Biochemist: The target is an acyl-CoA thioester hydrolase from Actinophytocola oryzae, with this sequence: MNALPEHGLVETMFVHFDDLDSMGMVHNTRYAVLVERALSVFWDRQGYGYHDGKLGHPDASVGVAEFSITYRTPVRGTGDIVIHIVVERVGESSVVYGFRVLDTSGATVHAEGRRVHIHLDPKTFRPAPWAEETRAIYKTLQAPE

The starting design is a 75-residue minibinder: GFPFSEEELRRSAEAYAAQFDPRGLFYIEVDVEEPDDDDDDDALTVTIRYYLRDLETGDFYDPVDGRVVKRPRRR

Folding the sequences together gives this model.
Amino acid sequence: MNALPEHGLVETMFVHFDDLDSMGMVHNTRYAVLVERALSVFWDRQGYGYHDGKLGHPDASVGVAEFSITYRTPVRGTGDIVIHIVVERVGESSVVYGFRVLDTSGATVHAEGRRVHIHLDPKTFRPAPWAEETRAIYKTLQAPE
Amino acid sequence: GFPFSEEELRRSAEAYAAQFDPRGLFYIEVDVEEPDDDDDDDALTVTIRYYLRDLETGDFYDPVDGRVVKRPRRR
Repeated sequence: MNALPEHGLVETMFVHFDDLDSMGMVHNTRYAVLVERALSVFWDRQGYGYHDGKLGHPDASVGVAEFSITYRTPVRGTGDIVIHIVVERVGESSVVYGFRVLDTSGATVHAEGRRVHIHLDPKTFRPAPWAEETRAIYKTLQAPE
Repeated sequence: GFPFSEEELRRSAEAYAAQFDPRGLFYIEVDVEEPDDDDDDDALTVTIRYYLRDLETGDFYDPVDGRVVKRPRRR
């Protein structure tokens, strides 16, 4: 009996008709978008969104240093899927997320990978350290020991 | 069937990465390979890495650890 993960971020996302190719499967580039959207929903809930022409927190200013994805079983058709994200490592200015794209039962892993973010000072475009409150949020997304 | 060929995945990844650097201002690497520990012989892994340019030195560096990955030519 399979079940969805009980740790990290578990976000139900909807695959829309325009995410599909002509064969009814999610385009390979749309997996990255679904992962980004799941993160965006989470961080917006934390107050790290973009509203009234400004970031809700300076640490929402991030760049992507790496995106890695292994494609296993295609997502077919419209409907719900689940994005599972954990924080694997937090550096001074970096964070490594692990992610999985799952069916709603957790039985099928459609894709999995890593996404690395860097906090970038918007004036200098250089890495800058995470604030302590941001580090505390990352800790909530780490797998229990 | 799924998935896409290595060539299609590489092409898609390069197009996806380019939207974040439409003027070619970053050093971007794309790799497509089979996973090392794979239970599924058909699986492919796409990796996109973004290296930042230090505007004062011209070096490209890994923003995670600060390692210089490419230096401007001397002289």

Where does it sit?

Structural biologist: Its second strand pairs, backbone to backbone, with the target strand from A65 to Y71. Its opening loop and first helix lie against target N28, A32 and Y71. All structures and binding outcomes here are computed predictions, not measurements.

Biochemist: The first step changes the binder by F2I, D54F, E56Q and P63L. What happens?

Structural biologist: Predicted binding is much weaker. Binder F2 originally rests against target Y71, T73 and P74, and binder P63 against target I118. The variant cannot be placed reliably, so its contacts offer no explanation.

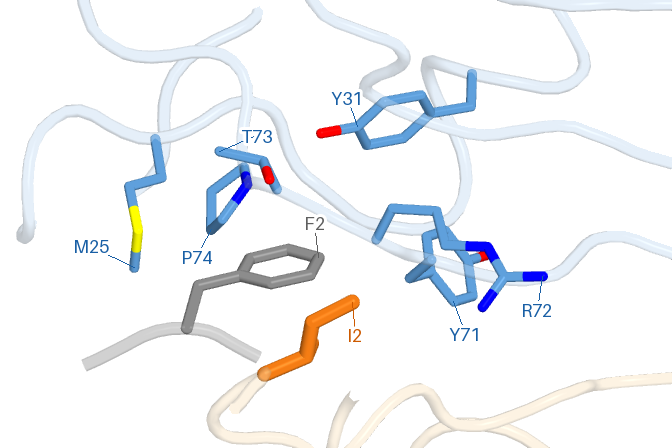
F2I is shown with the old side chain gray, the new one orange, and target M25, Y31 and Y71 to P74 blue. Throughout, dashed lines are the polar contacts of just the one model drawn; the text follows the consensus of the predictions, so the two can differ.

Biochemist: What about F4H in the opening loop, with T45W in the pairing strand?

Structural biologist: Predicted affinity falls sharply. Histidine loses the phenylalanine's contact with target N28, and tryptophan only grazes target T70, where threonine makes a hydrogen bond. Binder S12 also loses its bond to target N28, so the disturbance seems to reach the helix.

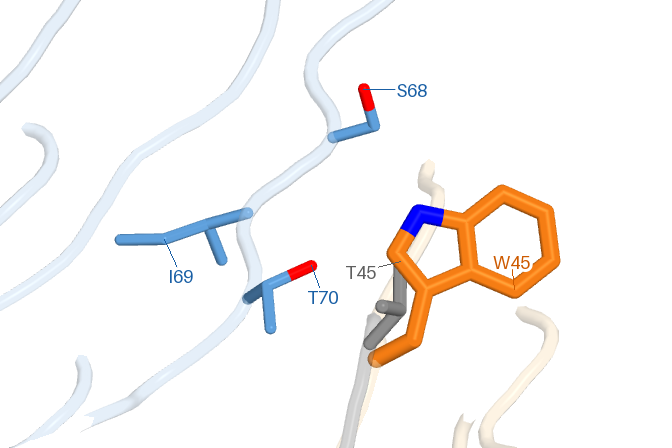
T45W beside target S68, I69 and T70.

Biochemist: And T45S, E56L, Y61H and V64D?

Structural biologist: The predicted effect is strongly negative. Serine touches target T70 without the hydrogen bond, and histidine loses the tyrosine's packing against target P127. Binder V64, which leans on target I118, becomes a charged residue that probably suits that nonpolar patch poorly.

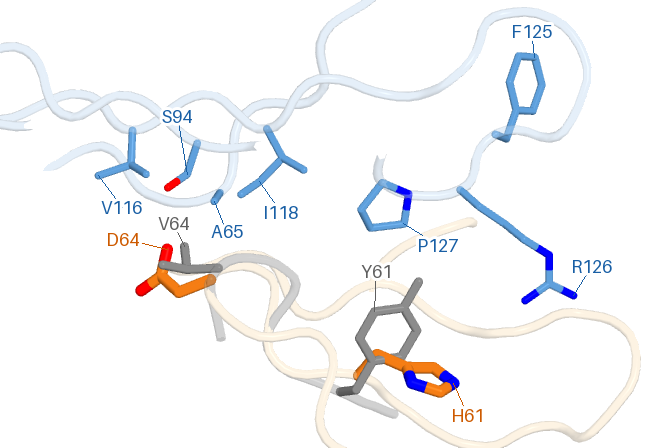
Binder changes V64D and Y61H near target V116, I118 and P127.

Biochemist: How do F4I, L9F, S12T and V46I fare?

Structural biologist: They are expected to reduce affinity. Binder positions 4 and 9 gain neighbours, but threonine loses the serine's hydrogen bond to target N28. Binder I46 keeps the strand pairing yet no longer packs against target Y71. Those losses may outweigh the gains.

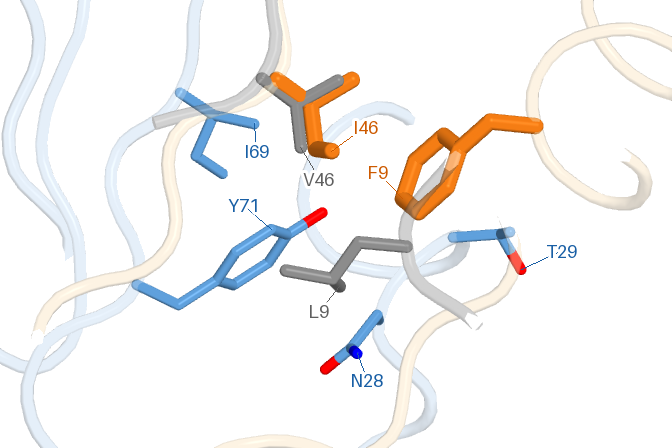
V46I and L9F with target N28, T29, I69 and Y71.

Biochemist: What comes of F2N and Y50F?

Structural biologist: Predicted binding is stronger, and this becomes the running best. Binder N2 stays against target Y71 and adds a backbone hydrogen bond to target R72. Binder P3 now meets target P74, and binder F4 reaches target Y31 and Y71. Position 50 keeps its contacts, which suggests a better-seated opening loop, though neither change is tested alone.

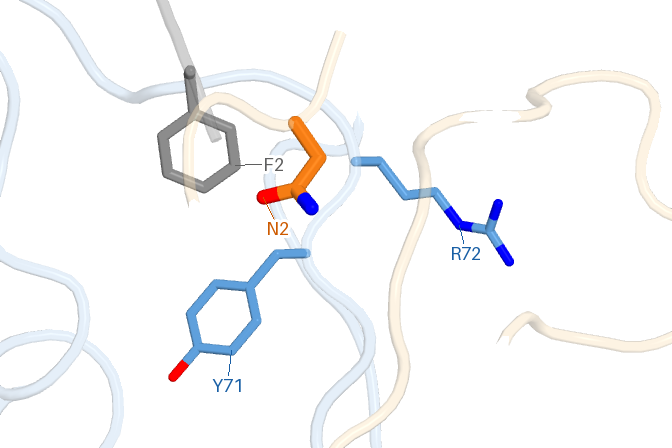
F2N near target Y71 and R72, with the old binder laid onto the new pose.

Biochemist: Building on that, what do V46W and I48H do?

Structural biologist: They are predicted to weaken binding greatly, and no reliable placement emerges. The original residues pair with target I69 and F67. A bulky ring and a more polar side chain may fit badly along that seam.

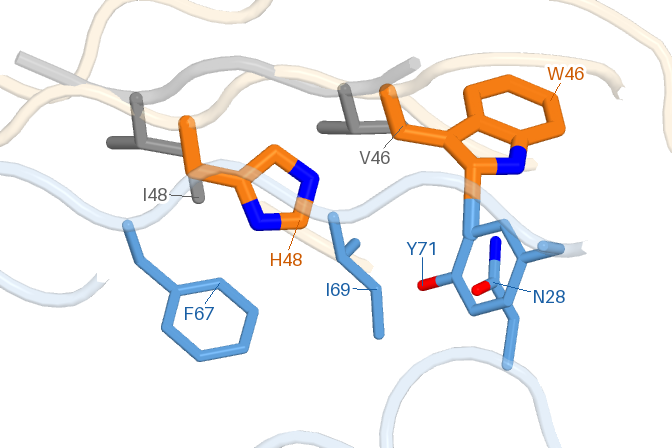
V46W and I48H with target N28, F67, I69 and Y71.

Biochemist: And L9A in the helix, with A43P in the pairing strand?

Structural biologist: Predicted affinity falls steeply. Binder L9 fits against target N28 and Y71, whereas alanine scarcely reaches N28. Proline contacts target T70, but binder T45 stops packing there. Lost nonpolar bulk and a constrained strand are both plausible causes.

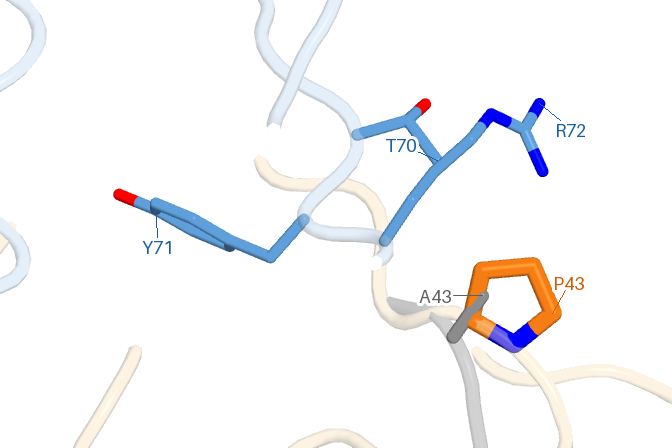
A43P beside target T70, Y71 and R72.

Biochemist: What follows from Y16P and P35Q?

Structural biologist: Much weaker predicted binding. Binder Y16 lies against target A32 and hydrogen-bonds to target E36 and R115. Proline keeps none of this and, lacking a backbone NH, may distort the helix. The opening loop also loses contacts, although the new glutamine packs against target T70.

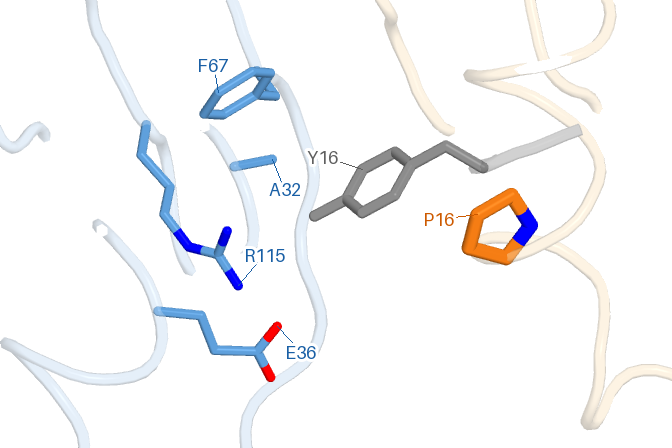
Y16P with target A32, E36, F67 and R115.

Biochemist: How about L9M and L44I?

Structural biologist: The predicted effect is negative. Methionine keeps the contact with target Y71 but loses N28, while isoleucine preserves the backbone pairing. Binder N2 comes away from target Y71 and R72, so even conservative changes may unsettle that loop.

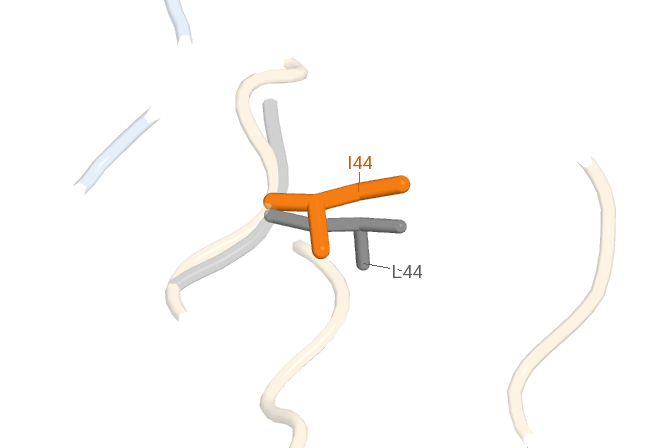
L44I, with no target residue close enough to be drawn.

Biochemist: Suppose the step combines N2H, E8L, Y16F and R49Q?

Structural biologist: That is expected to reduce affinity greatly. Histidine loses the backbone bond to target R72, leucine the glutamate's hydrogen bond to target N28, and phenylalanine the tyrosine's bonds to target E36 and R115. Glutamine still hydrogen-bonds to target E66 but cannot form arginine's salt bridge. These polar losses cannot be weighed separately.

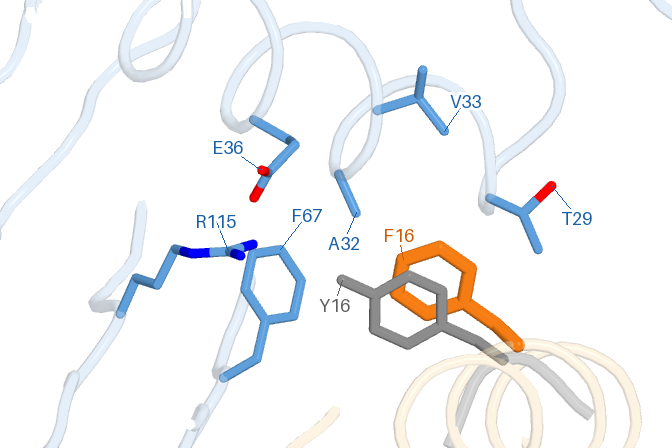
Y16F among target T29, A32, E36 and R115.

Biochemist: What about L52S and D54K, further along the second strand?

Structural biologist: Predicted binding is weaker. Serine gives up the leucine's packing against target F125 and P127. Lysine removes the aspartate's salt bridge to target R126, whose positive charge would tend to repel it.

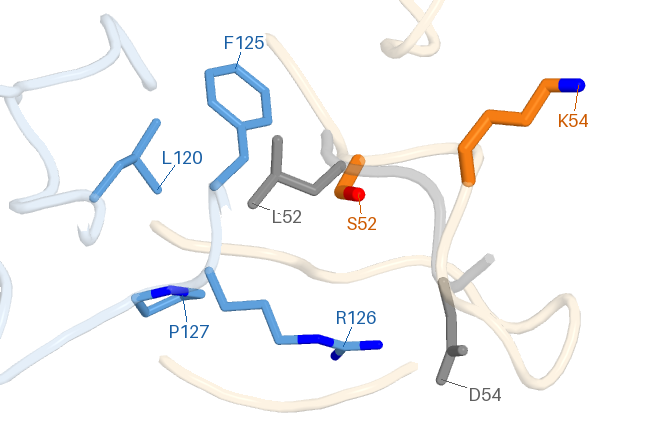
L52S and D54K near target L120, F125, R126 and P127.

Biochemist: And G1R, P3L, I48L and D54Y?

Structural biologist: Predicted affinity falls a long way. Binder position 3 shifts from target M25 toward R72 and T73, while binder N2 loses its hold on target Y71 and R72. Tyrosine touches target R126 without a salt bridge. Binder L48 gains packing against target F67, apparently too little to compensate.

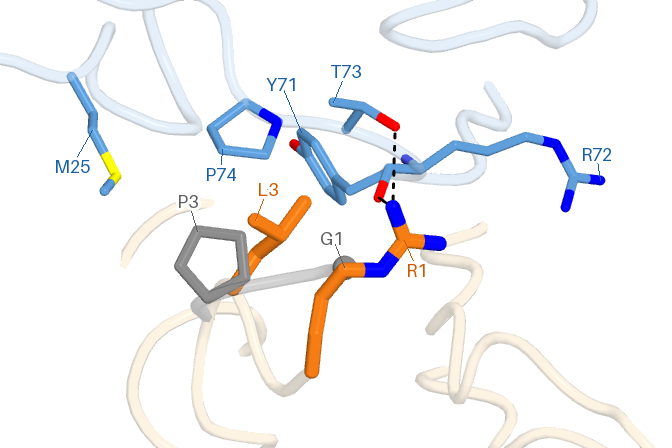
P3L and G1R with target M25 and Y71 to P74.

Biochemist: What do Y16H and F26L do?

Structural biologist: Predicted binding is about the same, so neither is kept. Histidine trades the tyrosine's contacts for packing against target F67, and leucine loses the phenylalanine's contact with target F125. This suggests the hydrogen bonds to target E36 and R115 are dispensable.

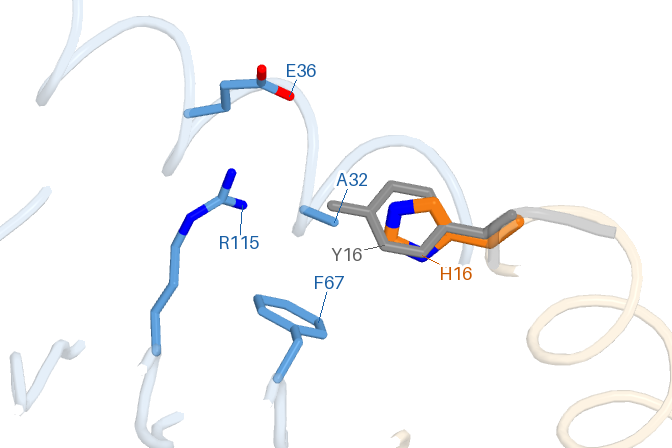
Y16H with target A32, E36, F67 and R115.

Biochemist: How do S12K and Y16R, both in the helix, turn out?

Structural biologist: They are predicted to weaken binding severely. Arginine forms a salt bridge with target E36, but lysine lies against target T29 without the serine's bond to N28. The opening loop also loses contacts with target Y71, R72 and P74, which may cost more than the charge pair provides.

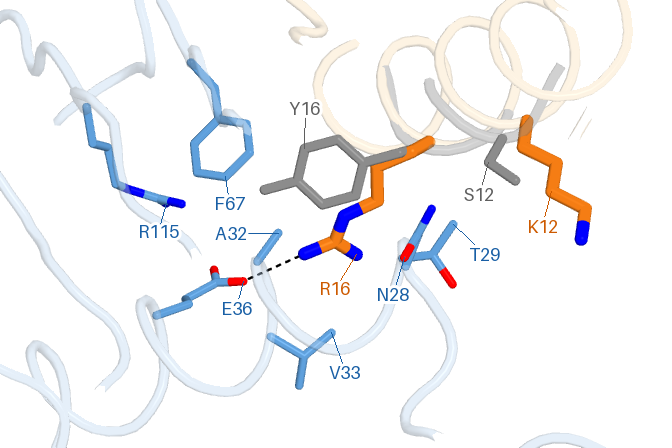
Y16R and S12K near target N28, T29, A32 and E36.

Biochemist: What happens with G1S, F4W, S12D and L52P?

Structural biologist: Predicted affinity rises, making this the running best. Tryptophan keeps target N28 and Y71 as neighbours and exchanges Y31 for H27. Aspartate retains the hydrogen bond to target N28 and also meets H27. Proline stays against target F125, and binder L55 gains a backbone bond to target T124, while binder Y16 loses its hydrogen bonds. Broader coverage around target H27 or a better-positioned loop after the second strand could explain the gain, but no change is isolated.

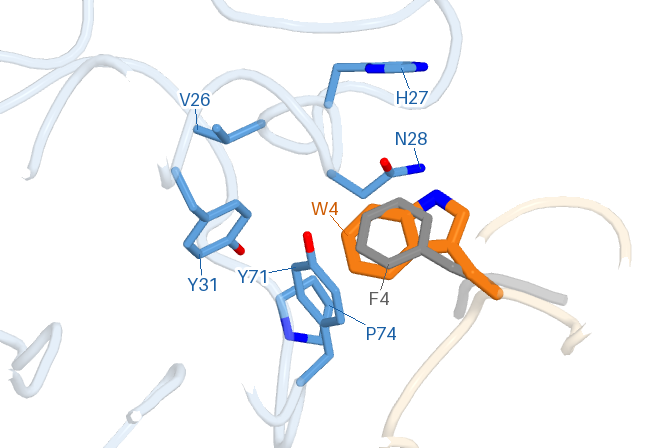
F4W among target H27, N28, Y31 and Y71.

Biochemist: From that design, what about E14L and R53L?

Structural biologist: The predicted effect is roughly neutral, and the running best stays. Binder position 14 has no stable target contact either way, and position 53 only brushes target T124 and F125, which probably explains the tolerance.

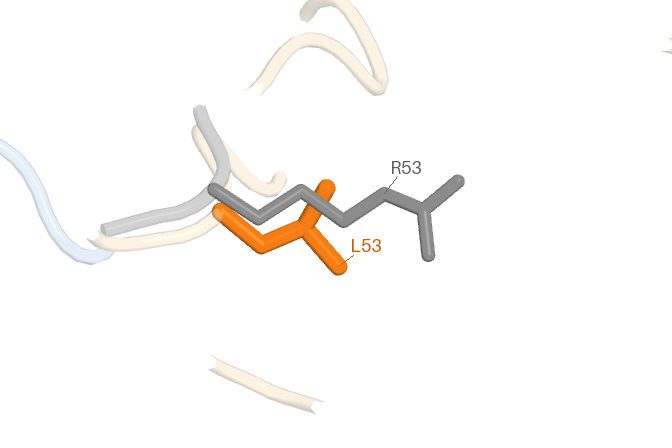
R53L, with no target residue near enough to be drawn.

Biochemist: And E6P with T47I?

Structural biologist: Predicted affinity is essentially unchanged, so neither carries forward. Binder position 6 stays off the interface, and isoleucine packs against target E66 and S68 as threonine does. Binder N2 swaps its bond to target R72 for one to the backbone of target Y71, and binder D41 replaces D37 in a salt bridge with target R72.

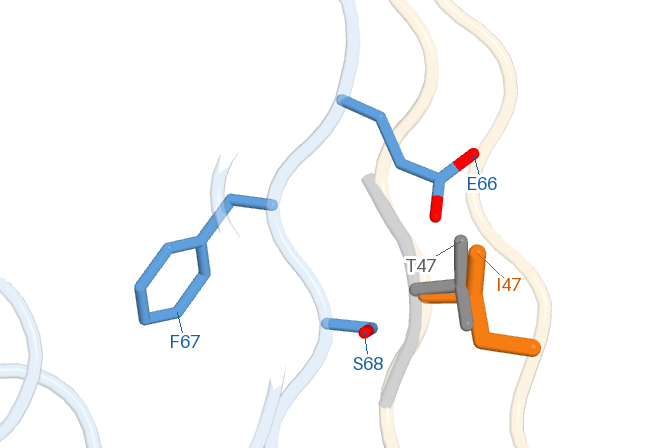
T47I beside target E66, F67 and S68.

Biochemist: Which design is best overall?

Structural biologist: The one carrying F2N and Y50F together with G1S, F4W, S12D and L52P. Its predicted binding is much stronger than the starting design's, and its interface is modelled with confidence: SNPWSEEELRRDAEAYAAQFDPRGLFYIEVDVEEPDDDDDDDALTVTIRFYPRDLETGDFYDPVDGRVVKRPRRR

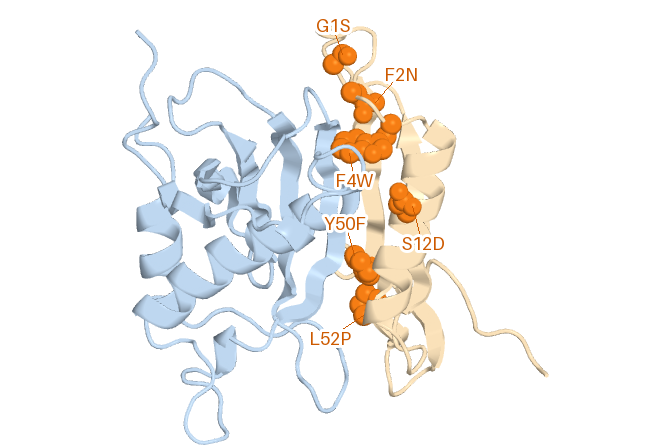
The final complex, with the target pale blue, the binder pale orange and side chains that differ from the start as orange spheres.

Biochemist: So what does this target want from a binder?

Structural biologist: The predictions favor a strand whose positions 44, 46, 48 and 50 pair with the backbone of target Y71, I69, F67 and A65, carrying moderate aliphatic side chains and then an aromatic ring. Around target H27, N28, Y71 and R72, they favor asparagine and proline at binder positions 2 and 3, a large aromatic at 4, leucine at 9 and a short hydrogen-bonding residue at 12. They also favor a nonpolar residue at binder position 52 against target F125, and complementary charges: binder R49 for target E66, and binder D54 for target R126.

Because the changes come in groups, these preferences are inferences. With that caution, the predictions argue against tryptophan at binder position 45 or 46, proline at 16, lysine at 12 or 54, an acid at 64, and changes that pull the opening loop off target Y71 and R72.